# A nanobody against a PemK/MazF family toxin

## The starting interface

The starting design was a 123-residue nanobody (VHH) that sat mainly through its CDR3 on a type II toxin-antitoxin system PemK/MazF family toxin from Halobacteria.

Target sequence: MAYPQSAIVIAEDPFGNAPKRPYLILSNDHVPFYGQEYIAVVITTTARTEAIELTTNRFEKGRLPQMSYVSPWSVLTLKDWMITKQPAKATDTTVDDVRQEMEAYLRTD

Starting nanobody: QVQLVESGGGLVQAGGSLRLSCAASESISSFKMIGWFRQAPGPEREFVATIFLSNDKTYYRNSVKGRFTISRDNAKNTVYLQMNNMKPEDTAVYYCAAARRLGWFEANDFDYWGQGTQVTVSS

Backbone model:
Amino acid sequence: MAYPQSAIVIAEDPFGNAPKRPYLILSNDHVPFYGQEYIAVVITTTARTEAIELTTNRFEKGRLPQMSYVSPWSVLTLKDWMITKQPAKATDTTVDDVRQEMEAYLRTD
Amino acid sequence: QVQLVESGGGLVQAGGSLRLSCAASESISSFKMIGWFRQAPGPEREFVATIFLSNDKTYYRNSVKGRFTISRDNAKNTVYLQMNNMKPEDTAVYYCAAARRLGWFEANDFDYWGQGTQVTVSS
Repeated sequence: MAYPQSAIVIAEDPFGNAPKRPYLILSNDHVPFYGQEYIAVVITTTARTEAIELTTNRFEKGRLPQMSYVSPWSVLTLKDWMITKQPAKATDTTVDDVRQEMEAYLRTD
Repeated sequence: QVQLVESGGGLVQAGGSLRLSCAASESISSFKMIGWFRQAPGPEREFVATIFLSNDKTYYRNSVKGRFTISRDNAKNTVYLQMNNMKPEDTAVYYCAAARRLGWFEANDFDYWGQGTQVTVSS
């Protein structure tokens, strides 16, 4: 089963520093190897002014057990086999906000 | 008001074992999870192990799986970390931490902390 854009998933930490953690899926179904690989950003419980706070209105479905923050600078490729479940889905607006912040960090000027 | 006191740290040769204890000032059943973090020279406390107290599920960072075992004794209000086959990379100050809510194995998921116990693994 493929995970759509805005899915909030629980997956293994690819660096092995924690057993599992939440991620926000940013990729749409045009990403190469859709269903096997996804572009995602880290979700953390560590508050930072640069992060996007996942307030209640940013969830379309479900929730996370604690106040959580999206780190738009913490981008990675998730493999489908690393994902164990999807407890939530963010709003399209939340994905747009994350994308805008990530693009700001990637501009060349 | 909650107090967590670590003990059992010290010096051990590579390949050796140590058992850390974390004694709580109240019943450990009042917490959702109790875990261990460690801090080597550097800015961050890294996750080591957690036990979920409702069902005894345990979780470990990958580098300690198979070598470390977290367990509990409700009668003594104590959580243990058995550390076997120790490596120089395990050298750190080890902290016990507890939470009344579930989380994702980050330091910020834990509200109560001990003062730490030094563990040194000589090569």

Numbering is sequential along each chain, not by an antibody scheme. All structures and binding effects here were predicted, and none was measured.

In CDR3, W104 lay against the target's I10, P22 and P65, and E106 formed a salt bridge with target R21. Neighbouring binder residues hydrogen-bonded to the target's T44, T45, T46 and Q66. Binder F47, Y59, R61, N62 and F105 lined the target loop from G16 to K20. Each round modified the parent, meaning the best design up to that point.

## CDR3 and the target's P65 and Q66

Round 1 tried W104->M/N108->G. The tryptophan had covered target I10, P22 and P65, and the asparagine had hydrogen-bonded to target T46. Predicted binding was far weaker, and the variant had no reliable placement. Both side chains shrank at once, so neither could be blamed alone.

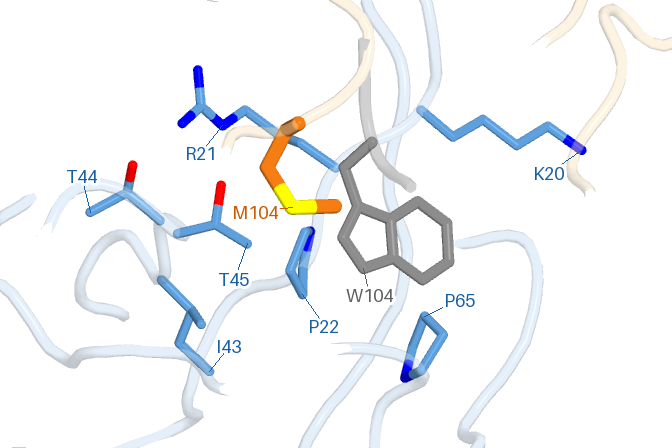
W104->M near target P22, T45 and P65, with the old side chain gray, the new one orange and target residues blue. Only one of the repeated predictions is pictured each time, with dashes for its possible hydrogen bonds; only those that persist from model to model count as bonds in the text.

Round 2 made R101->K/L102->D/N108->G. R101 had rested on target Q66 and hydrogen-bonded to it, L102 had a backbone hydrogen bond to Q66, and N108 reached target T46. This variant was predicted to bind better and became the parent. D102 kept the backbone bond, while K101 only grazed target P65 and Q66, and G108 brushed T45. Binder F47 gained contact with target A18, but binder E106 and D109 lost hydrogen bonds to T46 and T45, respectively. The contacts did not readily explain the gain.

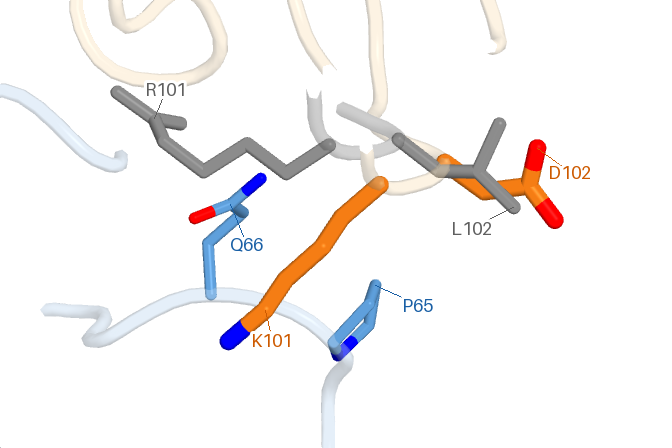
R101->K and L102->D beside target P65 and Q66.

## The aromatic side chains and position 109

Round 3 tested W104->Y/F105->Y. In the parent, W104 touched target I10, K20, P22, L64 and P65, and F105 lay on P19 and K20. Computed binding went down sharply, with no dependable model of the complex. The new hydroxyls may have been awkward to bury against these largely nonpolar surfaces.

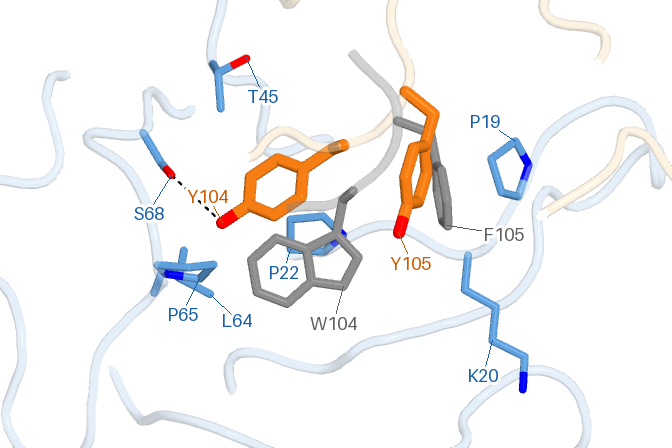
W104->Y and F105->Y among target P19, K20, P22 and P65.

Round 4 paired Y59->K/D109->E. Y59, in CDR2, had leaned on target P19, while D109 touched target T45 and made backbone hydrogen bonds with T45 and Q66. The pair ranked far lower and could not be placed with confidence. A charged side chain was plausibly a poor partner for the proline ring, though the longer acid at 109 could also have mattered.

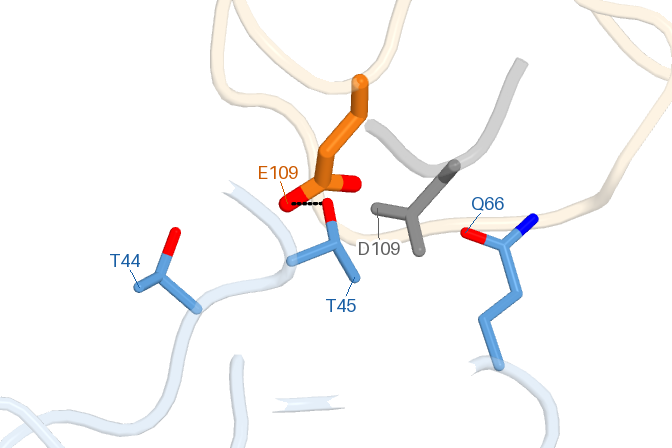
D109->E near target T44, T45 and Q66.

Round 5 brought F105->W/D109->N, changing the ring over target P19 and K20 and the aspartate by T45 and Q66. The calculation strongly disfavored it and settled on no clear binding mode. The larger indole may not have fitted, but its effect was not separated from that of the lost charge.

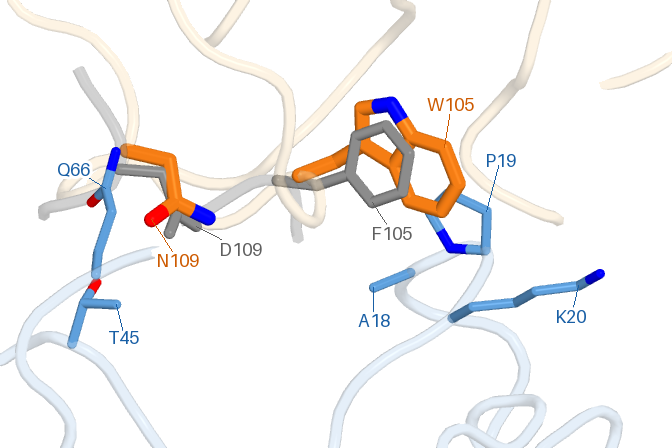
F105->W and D109->N with target P19, K20, T45 and Q66.

Round 6 made D109->S alone, at the residue with backbone bonds to target T45 and Q66. Predicted binding was weaker. Serine kept those bonds and added side-chain hydrogen bonds to both residues. Binder E106 gained contact with target T45, and F47 lost A18. The extra bonds did not pay off, perhaps because exposed polar groups already bond well to water.

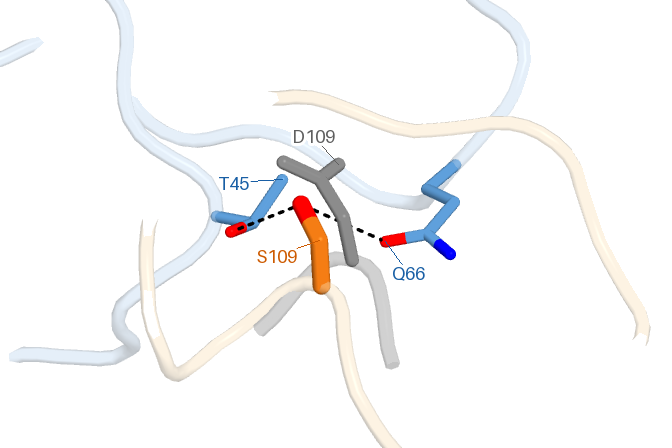
D109->S beside target T45 and Q66.

## Positions 102 and 106 and their surroundings

Round 7 combined R100->L/D102->L/E106->D. R100 had no lasting target contact, and D102 had its backbone bond to target Q66. E106 paired with target R21 and hydrogen-bonded to T44 and T45. The variant was predicted to bind worse. L100 stayed clear of the target, L102 lost the Q66 bond, and binder F105 picked up target A18. D106 kept the salt bridge and the bond to the T45 backbone but lost those to the threonine side chains. Its shorter reach or the change at 102 may have been responsible.

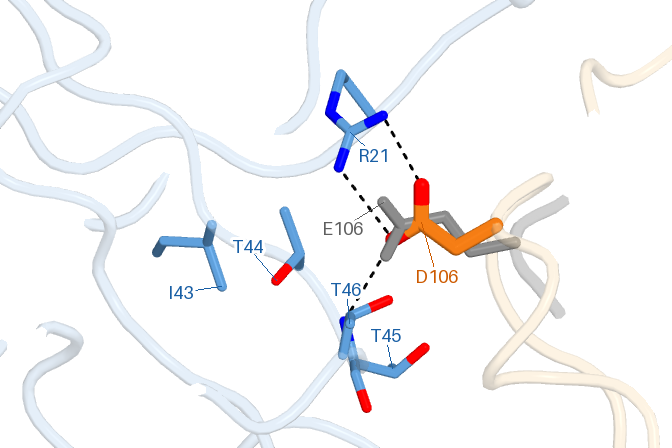
E106->D near target R21, T44 and T45.

Round 8 tried Y59->L/D102->R, at the contacts with target P19 and Q66, respectively. It ranked lower. Leucine still covered the proline, but R102 only skimmed Q66, without the backbone bond. Reversing the charge may have shifted the loop, though the smaller side chain at 59 could have contributed.

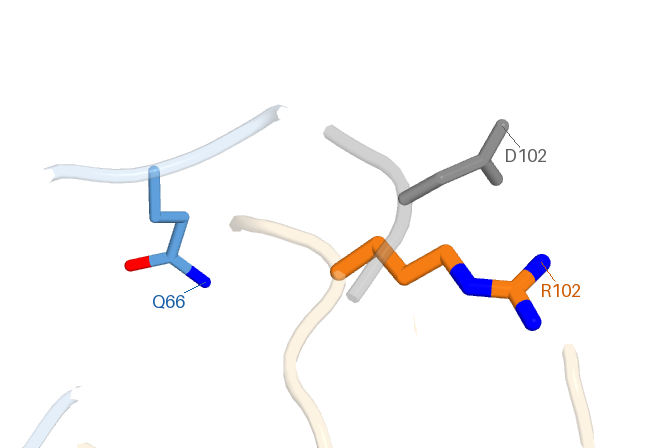
D102->R beside target Q66.

Round 9 introduced D102->N/F105->R, where the parent had the backbone bond to target Q66 and the ring on P19 and K20. Computed binding fell steeply, and no trustworthy complex emerged. Arginine would have put a positive charge near target K20 in place of a nonpolar ring, a likely liability.

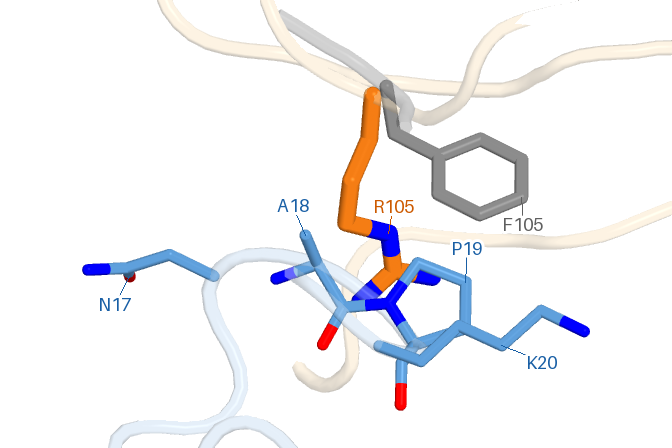
F105->R near target P19 and K20, overlaid on the parent's pose.

Round 10 made K101->L/E106->W/D109->S. K101 had lightly touched target P65 and Q66, E106 held R21 and the threonines, and D109 bonded to T45 and Q66. Predicted binding was much weaker, with the placement uncertain. Serine alone had already been disfavored, and tryptophan could not supply the salt bridge, which probably deepened the loss.

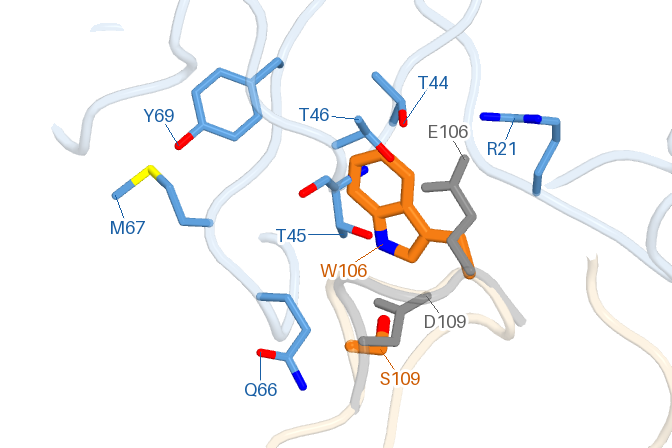
E106->W and D109->S near target R21, T45 and Q66, overlaid on the parent's pose.

## CDR2 and both sides of the CDR3 loop

Round 11 tested Y59->E/G108->M/D109->G. These positions had, in turn, covered target P19, brushed T45, and bonded to T45 and Q66. The combination ranked far lower and gave no credible docking. Charge beside the proline, bulk at 108 and added flexibility at 109 were all possible causes.

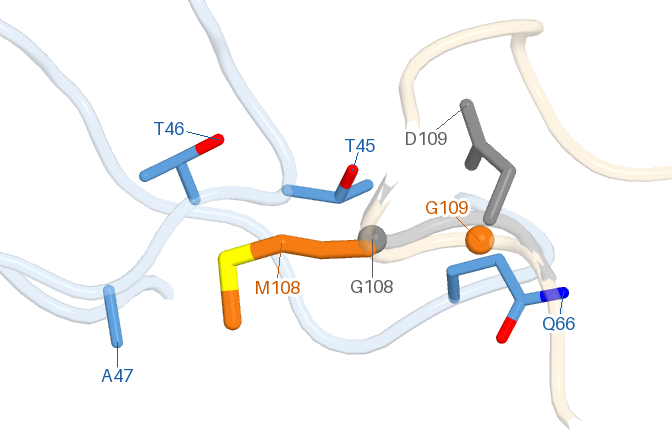
G108->M and D109->G near target T45 and Q66, overlaid on the parent's pose.

Round 12 tried F52->I/D109->M. F52, in CDR2, had no consistent target contact, whereas D109 had its backbone bonds to target T45 and Q66. Computed binding went up, and both replacements were carried forward. I52 remained off the target, and M109 gave up the bonds to lie against Q66. Binder K101 gained a hydrogen bond to Q66, and G103 a backbone bond to target K20. Binder W104 traded target I10 for T45, and E106 lost a bond to T45. Methionine may have let the loop reseat, although an indirect effect of I52 remained possible.

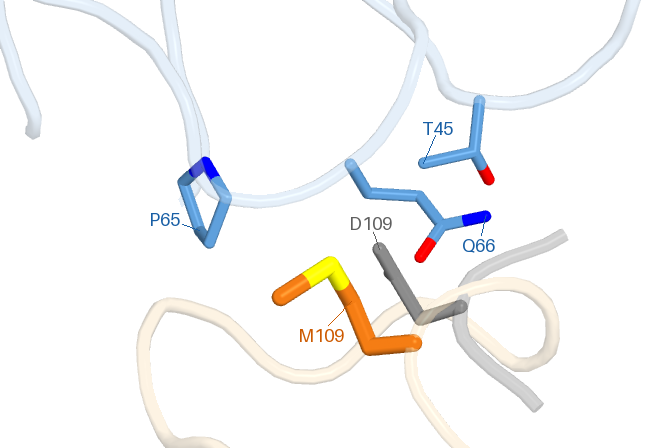
D109->M beside target T45, P65 and Q66.

Round 13 made W104->M alone. The tryptophan by then touched target K20, R21, P22, T45, L64 and P65. The calculation favored this replacement, giving a new parent. M104 nestled against I10, P22 and P65. Binder F105 gained a backbone-to-backbone hydrogen bond with target K20, Y59 reached K20, and K101 bonded to the P65 backbone. Binder G103 lost its bond to K20, E106 its bond to T44, and K101 some contact with Q66.

The slimmer, flexible side chain probably let the loop settle differently while still covering the nonpolar patch. The same replacement had been in the disfavored pair of round 1, and both variants had G108. Its value therefore seemed to depend on the intervening changes at 52, 101, 102 and 109.

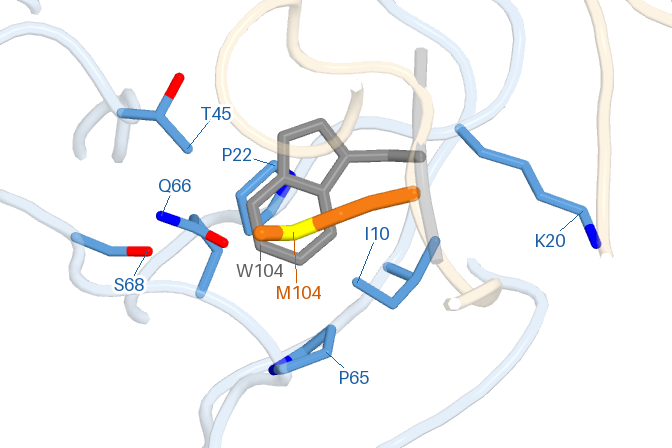
W104->M among target I10, K20, P22 and P65.

## The middle of CDR3 and the target's prolines

Round 14 paired F105->Y/A107->R. F105 lay on target P19 and K20 and had the new backbone bond, while A107 just reached target T45. The variant was predicted to bind far worse, without a dependable pose. Either the hydroxyl or the long, charged arginine may have disturbed the loop's fit.

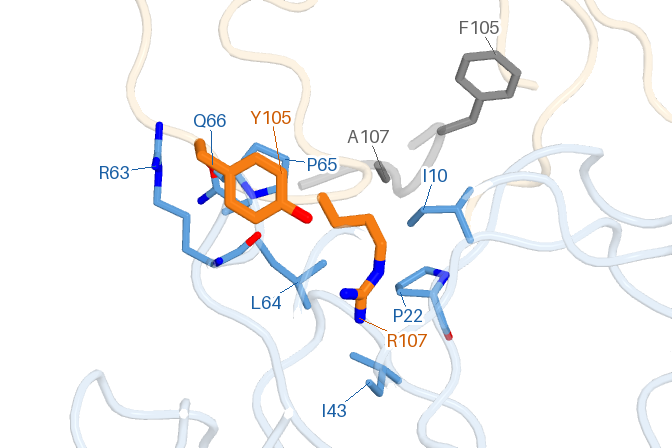
F105->Y and A107->R with target I10, P22 and P65, overlaid on the parent's pose.

Round 15 combined G103->M/F105->W/E106->Y. G103 had grazed target I10 and K20, F105 covered P19 and K20, and E106 paired with R21 while touching P22 and T45. It was heavily disfavored by the calculation, and its placement was unresolved. Enlarging all three side chains while removing the acid probably crowded the site and left R21 unpaired.

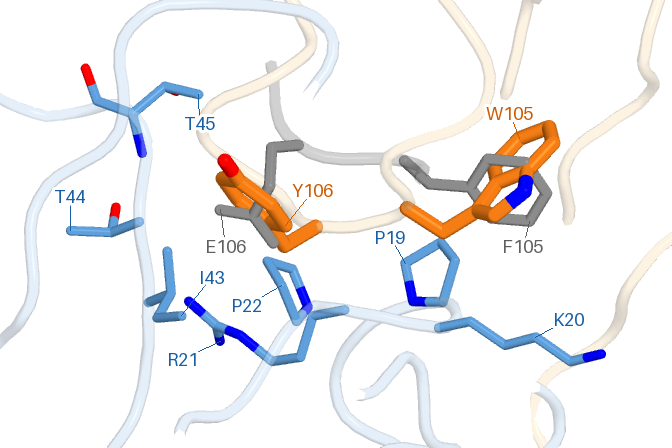
F105->W and E106->Y near target P19, K20, R21 and T45.

Round 16 tested G108->E by itself, at a glycine whose backbone now hydrogen-bonded to target T45. Computed binding dropped a long way, and no convincing complex formed. The loop may have needed glycine's small size or backbone freedom, or may not have tolerated another acid. The starting design had accommodated asparagine here, so any such restriction could be specific to this parent.

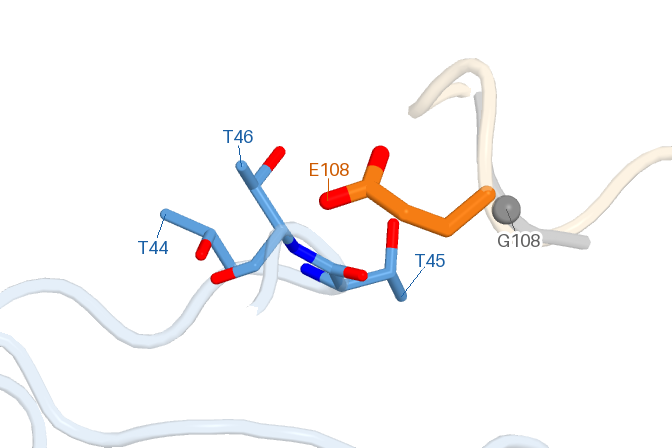
G108->E near target T44, T45 and T46, overlaid on the parent's pose.

Round 17 made M104->Q/M109->Q. Both methionines had touched target P65, and M104 also met I10 and P22. The variant ranked much lower, with no secure binding mode. Glutamine is similar in length to methionine but polar, which suggested that nonpolar character mattered at one or both positions.

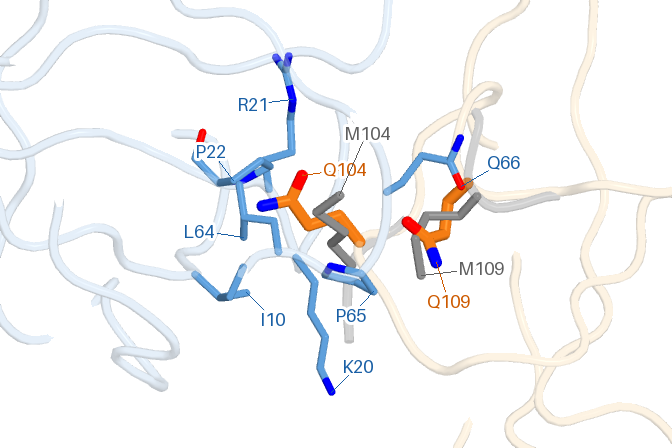
M104->Q and M109->Q near target I10, P22 and P65, overlaid on the parent's pose.

Round 18 tried D102->N/F105->D/A107->V. D102 and A107 had only marginal contact with target P65 and T45, respectively, while F105 sat on P19 and K20. Predicted binding was far weaker, and the model could not place the variant reliably. Loss of the ring was a plausible cause, even though aspartate might have paired with the lysine.

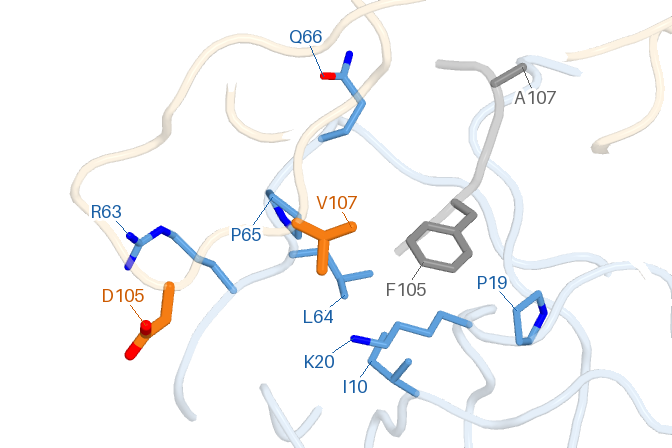
F105->D and A107->V with target P19, K20 and P65, overlaid on the parent's pose.

Round 19 introduced D102->W/G103->S, at residues that had only skimmed the target, the first at P65 and the second at I10 and K20. Computed binding went down markedly, leaving no clear pose. Such light contacts explained little, so the replacements may instead have altered the loop's shape.

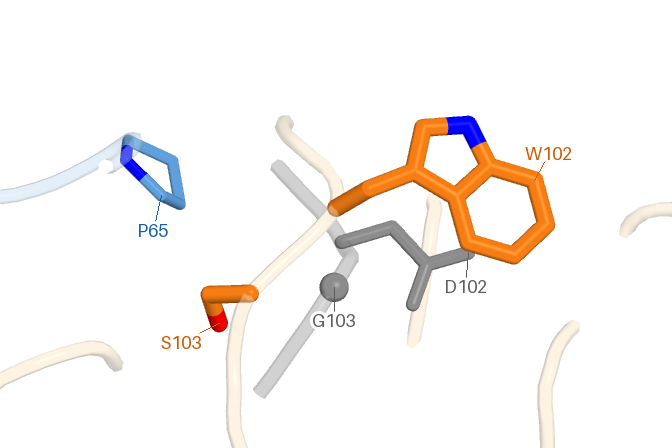
D102->W and G103->S near target P65, overlaid on the parent's pose.

## The whole interface

The best design came from round 13 and carried F52->I/R101->K/L102->D/W104->M/N108->G/D109->M. It was predicted to bind far better than the start, with a confidently modelled interface.

Final nanobody: QVQLVESGGGLVQAGGSLRLSCAASESISSFKMIGWFRQAPGPEREFVATIILSNDKTYYRNSVKGRFTISRDNAKNTVYLQMNNMKPEDTAVYYCAAARKDGMFEAGMFDYWGQGTQVTVSS

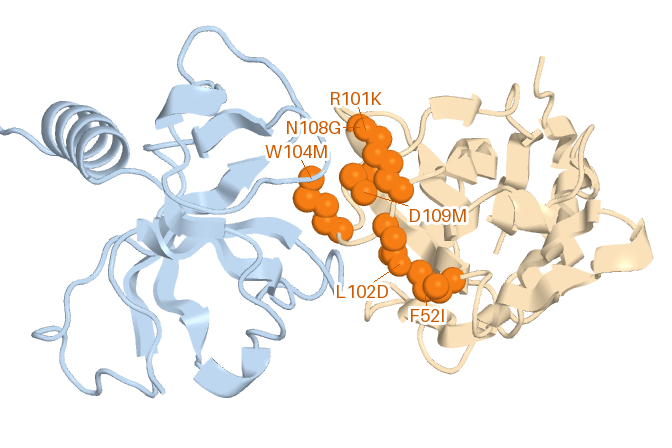
The final complex, with the target pale blue, the binder pale orange and side chains that differ from the start as orange spheres.

The predictions favored nonpolar cover for the target's prolines. Binder M104 served I10, P22 and P65, where it beat tryptophan once the other changes were in place, and M109 added contact with P65. Binder F47, Y59 and F105 surrounded target P19. Every variant that replaced F105 or Y59 ranked lower, although each had other replacements too.

Around that core, the favored design paired binder E106 with target R21 and framework E44 with target R48. Binder K101 hydrogen-bonded to target P65 and Q66, while framework R61 and N62 held N17 and G16. The backbones of binder F105 and G108 bonded to target K20 and T45.

The predictions thus favored phenylalanine at 105, tyrosine at 59, glutamate at 106, methionines at 104 and 109, aspartate at 102 and glycines at 103 and 108. They argued against putting polar or charged side chains on the proline patches, adding bulk to the middle of CDR3, or adding hydrogen bonds for their own sake.